The target was a DUF465 domain-containing protein from Pseudomonadaceae, possibly a single domain of the full protein.

Target sequence: MYYVDPHPLSKDFPDMAEALRRLRQTSPSFSRLVEDYEALDKRICLIEGGTENMDDLQLNALKQERVVMKDDIARQLRKALDNGS

Starting nanobody (VHH) sequence: QVQLVESGGGLVQAGGSLRLSCAASGSISRIYAMGWYRQAPGKQRELVAAITSGGITNYADSVKGRFTLSRDNAKNTVYLQMNSLKPEDTAVYYCNVNSGVSYWGQGTQVTVSS

Computed backbone of the complex, before any changes:
Amino acid sequence: MYYVDPHPLSKDFPDMAEALRRLRQTSPSFSRLVEDYEALDKRICLIEGGTENMDDLQLNALKQERVVMKDDIARQLRKALDNGS
Amino acid sequence: QVQLVESGGGLVQAGGSLRLSCAASGSISRIYAMGWYRQAPGKQRELVAAITSGGITNYADSVKGRFTLSRDNAKNTVYLQMNSLKPEDTAVYYCNVNSGVSYWGQGTQVTVSS
């Protein structure tokens, strides 16, 4: 078992922390999406770190889902910044 | 605390089709993936197909183009449509649900005769 680097949203969106916080507070669906992303990232880290086993095909599918969620988060953050300044 | 109910297996001639279903019930908090594994006599259990909660699917190379995995989220049910079946598809097929731990069905036999 070994450490695996997480993919926290702060790493991917360092300049958008205030927008992220604000959108989480004002959009329940966005807040749920972020929670689901964080839970999925934690799950992937546990599997890659050897705490749990998962077939490589299943793990790859979870990693793809993490990318899709991150892209959705990015899209919603950009939309929120464009609509309000 | 999760129960898996599998159905749809049986005996079929080569070239035929079967549809497996797996319904998950019980205290389900967060499902990360659902799918199907199979184990032929004398072989290790192998992943056949899996689908994530977000709808991303993966297939073993040996079944691509012939098997289709789909999901009914309202029922926590996955279906495996198996077309163009071959004798080498003969195995016990197990439903799997990953929700932080793995849950396994009892298995359903699929037998493909030549």
């Amino acid at each position: 078992m070994y450490y695996v680097d997480p993919h926290p949203l702060s790493k991917d969106f360092p300049d958008m922390a205030e927008a992220l916080r604000r959108l989480r507070q004002t959009s329940p669906s966005f807040s749920r999406l972020v929670e689901d992303y964080e839970a999925l990232d934690k799950r992937i880290c546990l599997i890659e770190g050897g705490t749990e086993n998962m077939d490589d095909l299943q793990l790859n599918a979870l990693k793809q889902e993490r990318v899709v969620m991150k892209d959705d988060i990015a899209r919603q953050l950009r939309k929120a910044l464009d609509n309000g300044s | 605390q999760v129960q898996l109910v599998e159905s749809g297996g049986g005996l079929v001639q080569a070239g035929g089709s079967l549809r497996l279903s797996c319904a998950a019930s019980g205290s389900i908090s967060r499902i990360y993936a659902m799918g199907w594994y199979r184990q032929a006599p004398g072989k290790q259990r192998e992943l056949v197909a899996a689908i994530t909660s977000g709808g991303i699917t993966n297939y073993a190379d040996s079944v691509k183009g012939r098997f289709t995995l789909s999901r009914d989220n309202a029922k926590n049910t996955v279906y495996l449509q198996m077309n163009s079946l071959k004798p080498e598809d003969t195995a016990v097929y197990y439903c799997n649900v990953n929700s932080g731990v793995s849950y396994w069905g009892q298995g359903t036999q699929v037998t493909v005769s030549s």

The site was mostly helical, with D36, A39, L40 and R43 in one stretch and L57, Q58, A61, L62, Q64 and E65 in another. The loop between them carried E52, M54 and D55. Numbering is sequential along each chain and follows no antibody scheme. All structures and binding outcomes here were computed, and none was measured.

## Candidate 1: I56T

The I56T variant underperformed the starting design in predicted binding. In the binder's CDR2, I56 had rested against target A61, Q64 and E65, whereas the variant could not be placed reliably. The smaller, more polar threonine may have covered that surface poorly.

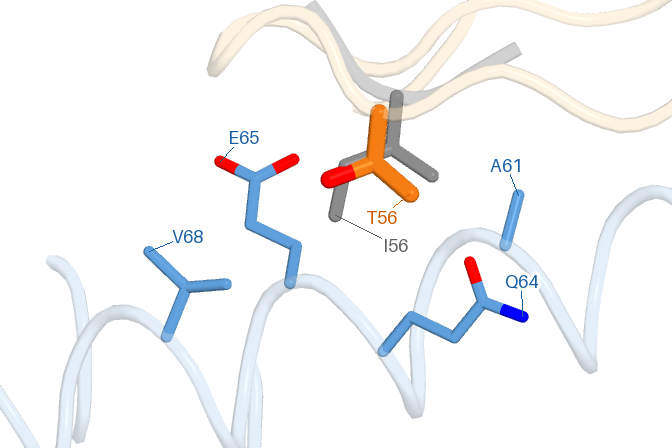
I56T near target A61, Q64, E65 and V68, with the old side chain gray, the new one orange and target residues blue. These views use one predicted model apiece and draw its polar contacts as dashes; some don't hold up in repeat predictions, and the text doesn't count them.

## Candidate 2: T52N

Computed against the running best, T52N was negative for binding. T52 in CDR2 had touched target A61 and L62 and hydrogen-bonded to E65. Asparagine gave no dependable pose, perhaps because its amide could not replace both a methyl and a hydroxyl.

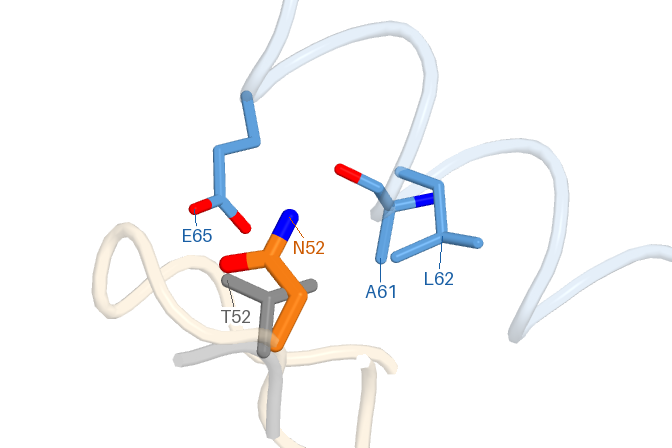
T52N laid onto the earlier design's pose, with target A61, L62 and E65.

## Candidate 3: V101G

V101G was predicted to make a tighter binder than the running best and was carried forward. This CDR3 valine had lacked a steady contact, and glycine only grazed target R43 and E52. Binder Y32 gained packing against target A39, while binder N58 lost its hydrogen bond to the target L57 backbone. Any benefit was probably indirect, through a freer loop.

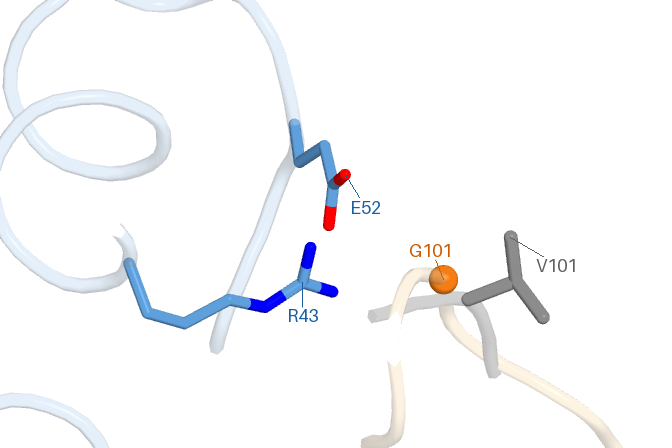
V101G beside target R43 and E52.

## Candidate 4: T52S

The T52S variant's modelled binding fell short of the running best. Serine kept the hydrogen bond to target E65 and the contact with A61 but lost L62, and CDR1 packing shifted from R30 and Y32 toward I31. Threonine's methyl thus appeared to matter alongside its hydroxyl.

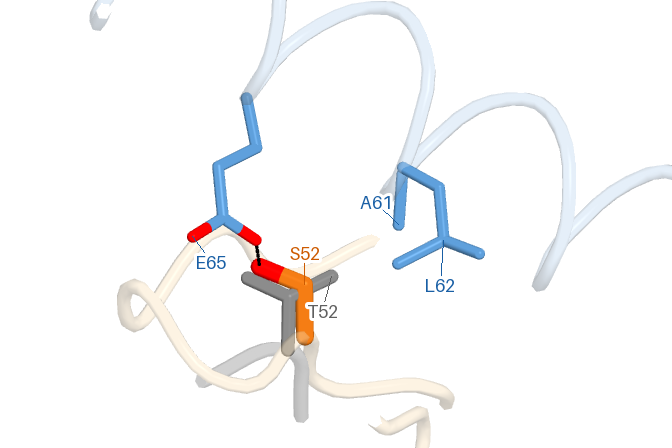
T52S with target A61, L62 and E65.

## Candidate 5: A33I

For A33I, the computed outcome was positive for binding, and it joined V101G in the running best. Alanine in CDR1 had reached only target Q58, while isoleucine also reached L62, plausibly filling space beside that nonpolar side chain. Binder Y37 moved its packing from target D55 to Q58.

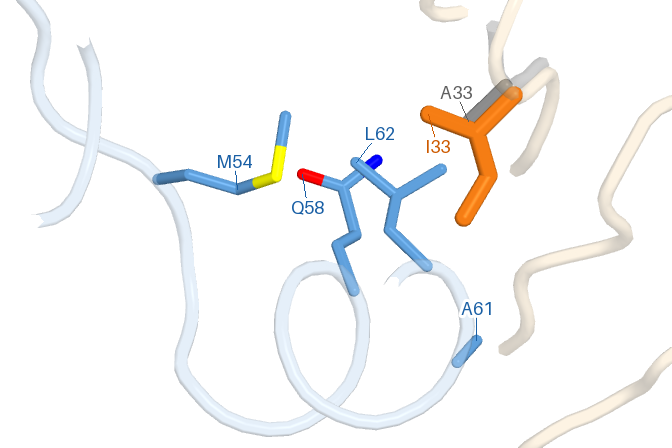
A33I among target M54, Q58, A61 and L62.

## Candidate 6: G100W

G100W was expected to make a looser binder than the running best. This CDR3 glycine had brushed target R43 and E52, but tryptophan found no stable partner. Binder Y32 lost its packing against target L40 and R43, suggesting that the added bulk disturbed CDR1.

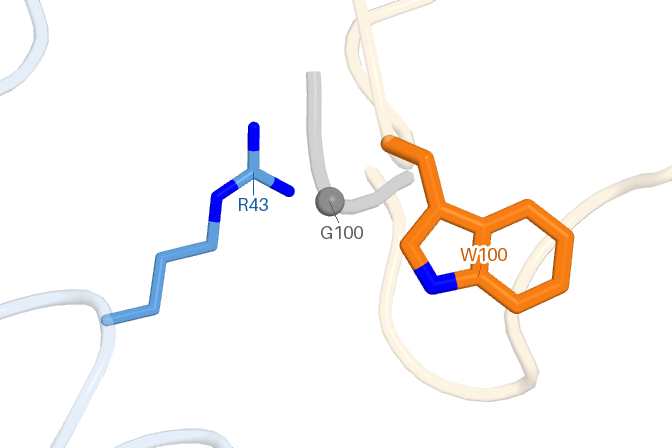
G100W near target R43.

## Candidate 7: I33P

The I33P variant trailed the running best in predicted binding. Proline retained target Q58 and L62 and added M54, but binder Y37 lost its hydrogen bond to Q58 and CDR1 contacts rearranged. Proline's backbone constraint may have outweighed the extra contact.

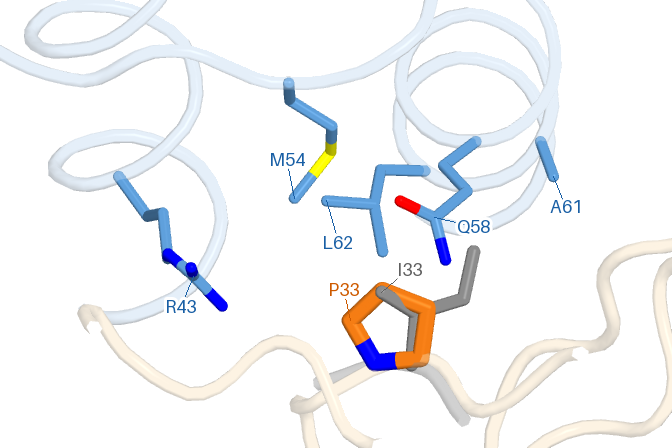
I33P with target R43, M54, Q58, A61 and L62.

## Candidate 8: G100S

Computed against the running best, G100S was flat for binding and was not kept. Like glycine, serine only skimmed target R43 and E52, although the backbone of binder S99 gained a hydrogen bond to R43. A small side chain seemed to fit where tryptophan had not.

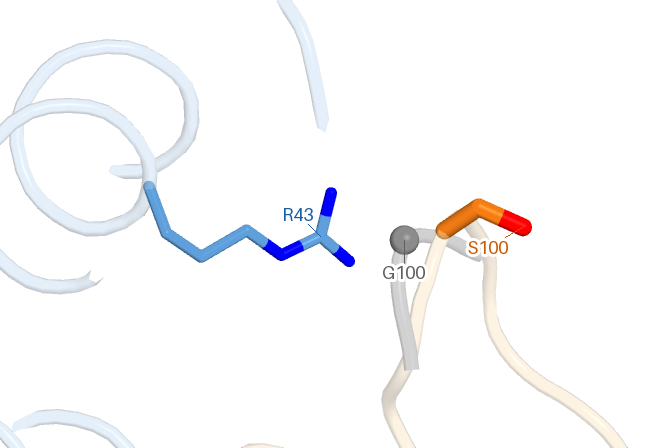
G100S beside target R43.

## Candidate 9: G54A

G54A was predicted to make a far looser binder than the running best. Alanine preserved this CDR2 position's backbone hydrogen bond to target E65 and added packing there, while binder R30 lost target A39. These contacts did not explain so large a drop. The turn may have required backbone angles that favor glycine.

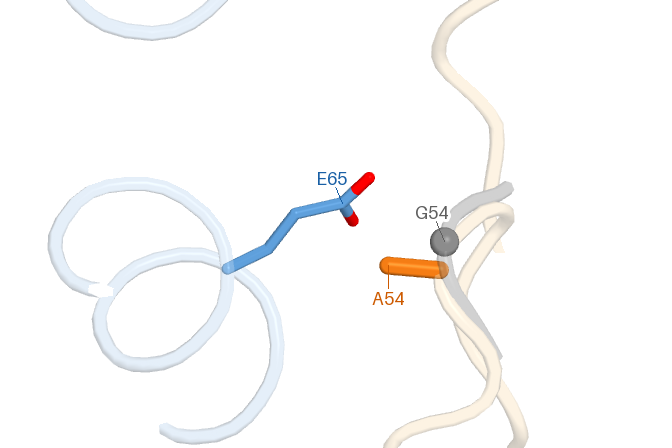
G54A next to target E65.

## Candidate 10: N98P

The N98P variant greatly underperformed the running best in modelled binding. N98 in CDR3 had lain against target M54, and the variant had no trustworthy placement. Proline removed both the side-chain amide and the backbone NH, and may have reshaped the loop.

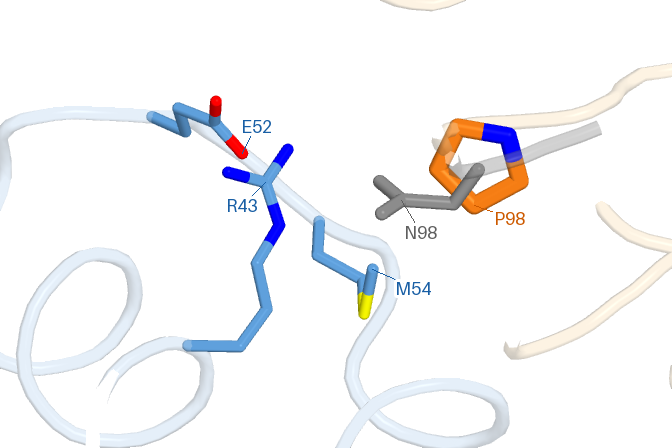
N98P laid onto the earlier design's pose, with target R43, E52 and M54.

## Candidate 11: Y32M

For Y32M, computed binding was level with the running best, and tyrosine stayed. Its ring had covered target A39, L40 and R43, whereas methionine held no steady contact. New packing of binder I31 against target D36 and L40, and a backbone hydrogen bond from binder N98 to target R43, may have compensated.

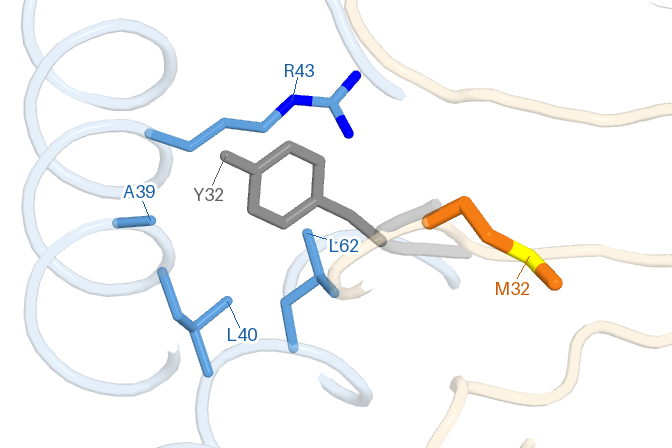
Y32M with target A39, L40, R43 and L62.

## Candidate 12: G101M

G101M was expected to bind neither tighter nor looser than the running best and was not adopted. Neither residue engaged the target steadily in this comparison. The earlier gain here may therefore have come from removing valine's beta branch, with no special need for glycine.

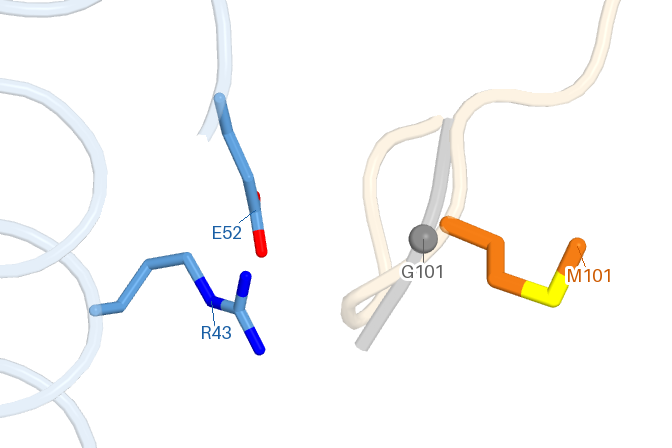
G101M near target R43 and E52.

## Candidate 13: I56N

The I56N variant's predicted binding fell far below the running best. Isoleucine's packing against target A61, Q64 and E65 gave way to an uncertain pose. As with threonine, a polar group seemed ill suited to a patch offering an alanine methyl and the carbon stems of longer side chains.

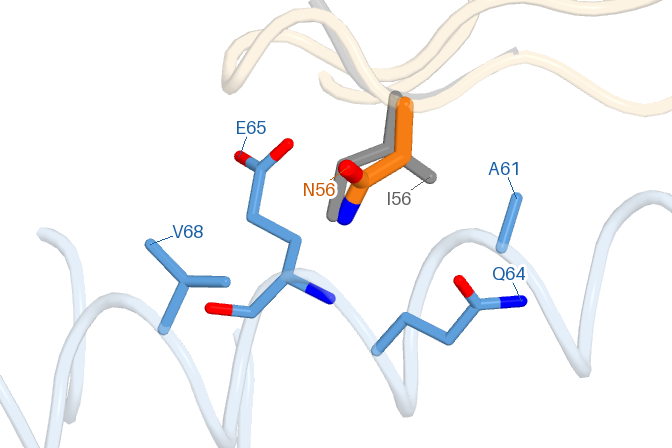
I56N laid onto the earlier design's pose, with target A61, Q64, E65 and V68.

## Candidate 14: I56L

Computed against the running best, I56L was negative for binding. Leucine kept target Q64 and E65 but missed A61, and binder T52 and N58 lost packing against target L62 and L57, respectively. Isoleucine's shape apparently mattered as well as its hydrophobicity.

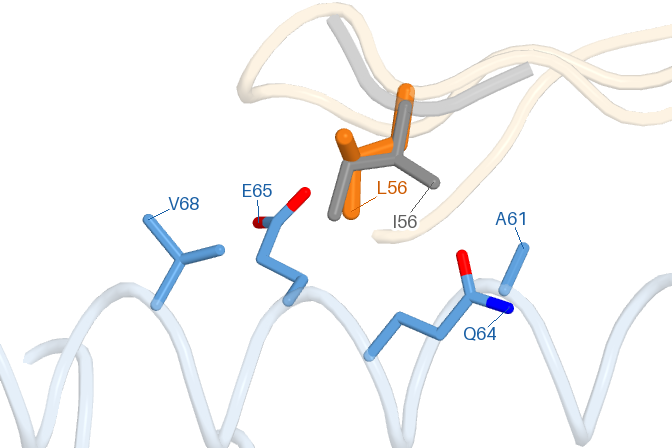
I56L beside target A61, Q64, E65 and V68.

## Candidate 15: N98T

N98T was predicted to make a much looser binder than the running best. Threonine leaned on target R43 instead of M54, and binder R30 formed a salt bridge with target E65, across the site from its usual partner D36. That suggested a shift of the whole binder.

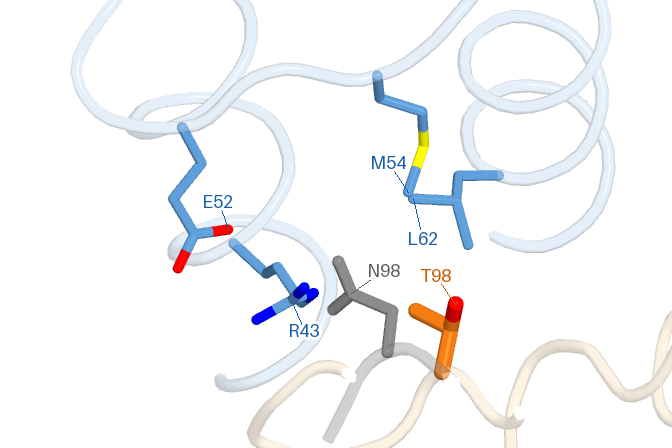
N98T with target R43, E52, M54 and L62.

## Candidate 16: N58V

The N58V variant outperformed the running best in modelled binding and was kept alongside A33I/V101G. In the running best, this CDR2 asparagine had touched target L57 and again hydrogen-bonded to its backbone. Valine gave up that bond but contacted both L57 and A61, and binder A50 gained packing against target Q58. A nonpolar match seemed to outweigh the losses, which included a hydrogen bond from binder N96 to target Q58.

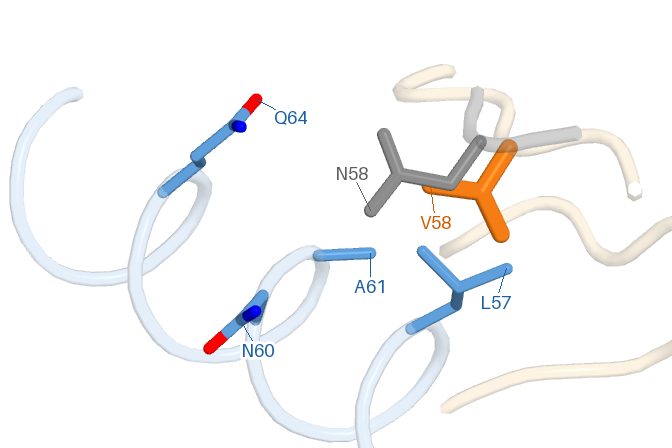
N58V among target L57, N60, A61 and Q64.

## Candidate 17: G55N

For G55N, the computed outcome was flat for binding, leaving the running best unchanged. This CDR2 glycine had only glanced off target E65, and asparagine made no lasting contact, consistent with a position at the interface's edge.

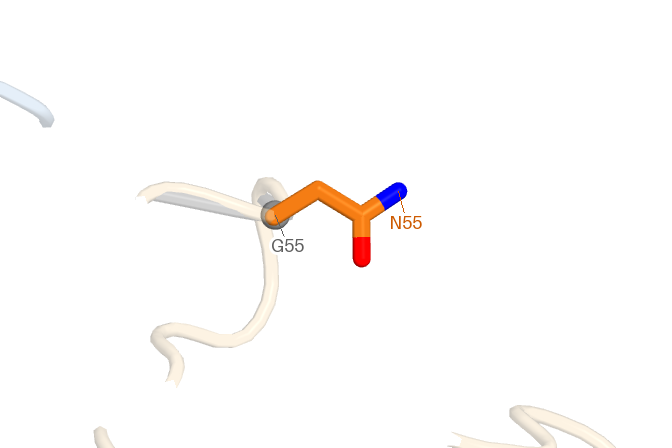
G55N, with no target residue close enough to be drawn.

## The best design and what the target favored

The best design was A33I/N58V/V101G. Its predicted binding was far better than that of the starting design, with moderate confidence in the modelled interface.

Final sequence: QVQLVESGGGLVQAGGSLRLSCAASGSISRIYIMGWYRQAPGKQRELVAAITSGGITVYADSVKGRFTLSRDNAKNTVYLQMNSLKPEDTAVYYCNVNSGGSYWGQGTQVTVSS

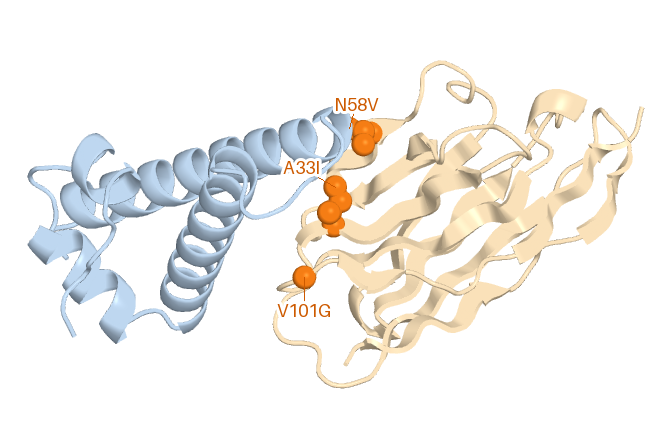
The final complex, with the target pale blue, the binder pale orange and the side chains that differ from the start as orange spheres.

The predictions favored beta-branched, nonpolar side chains along the target helix from L57 to E65. Binder I33 met target Q58, binder V58 covered L57 and A61, and binder I56 covered A61, Q64 and E65. Target E65 also took hydrogen bonds from binder T52, S53 and the G54 backbone, while framework Y37 and L47 lay against target Q58. Asparagine was preferred at binder position 98, where it finished against target M54 and hydrogen-bonded to R43. The salt bridge from binder R30 to target D36 was present at the start and end, though R30 was never replaced.

The predictions tolerated Y32M, G55N, G100S and G101M without benefit. They argued against polar residues or leucine at binder position 56, serine or asparagine at 52, proline at 33 and tryptophan at 100. The largest predicted losses came from asparagine at 56, proline or threonine at 98, and a single added methyl at G54.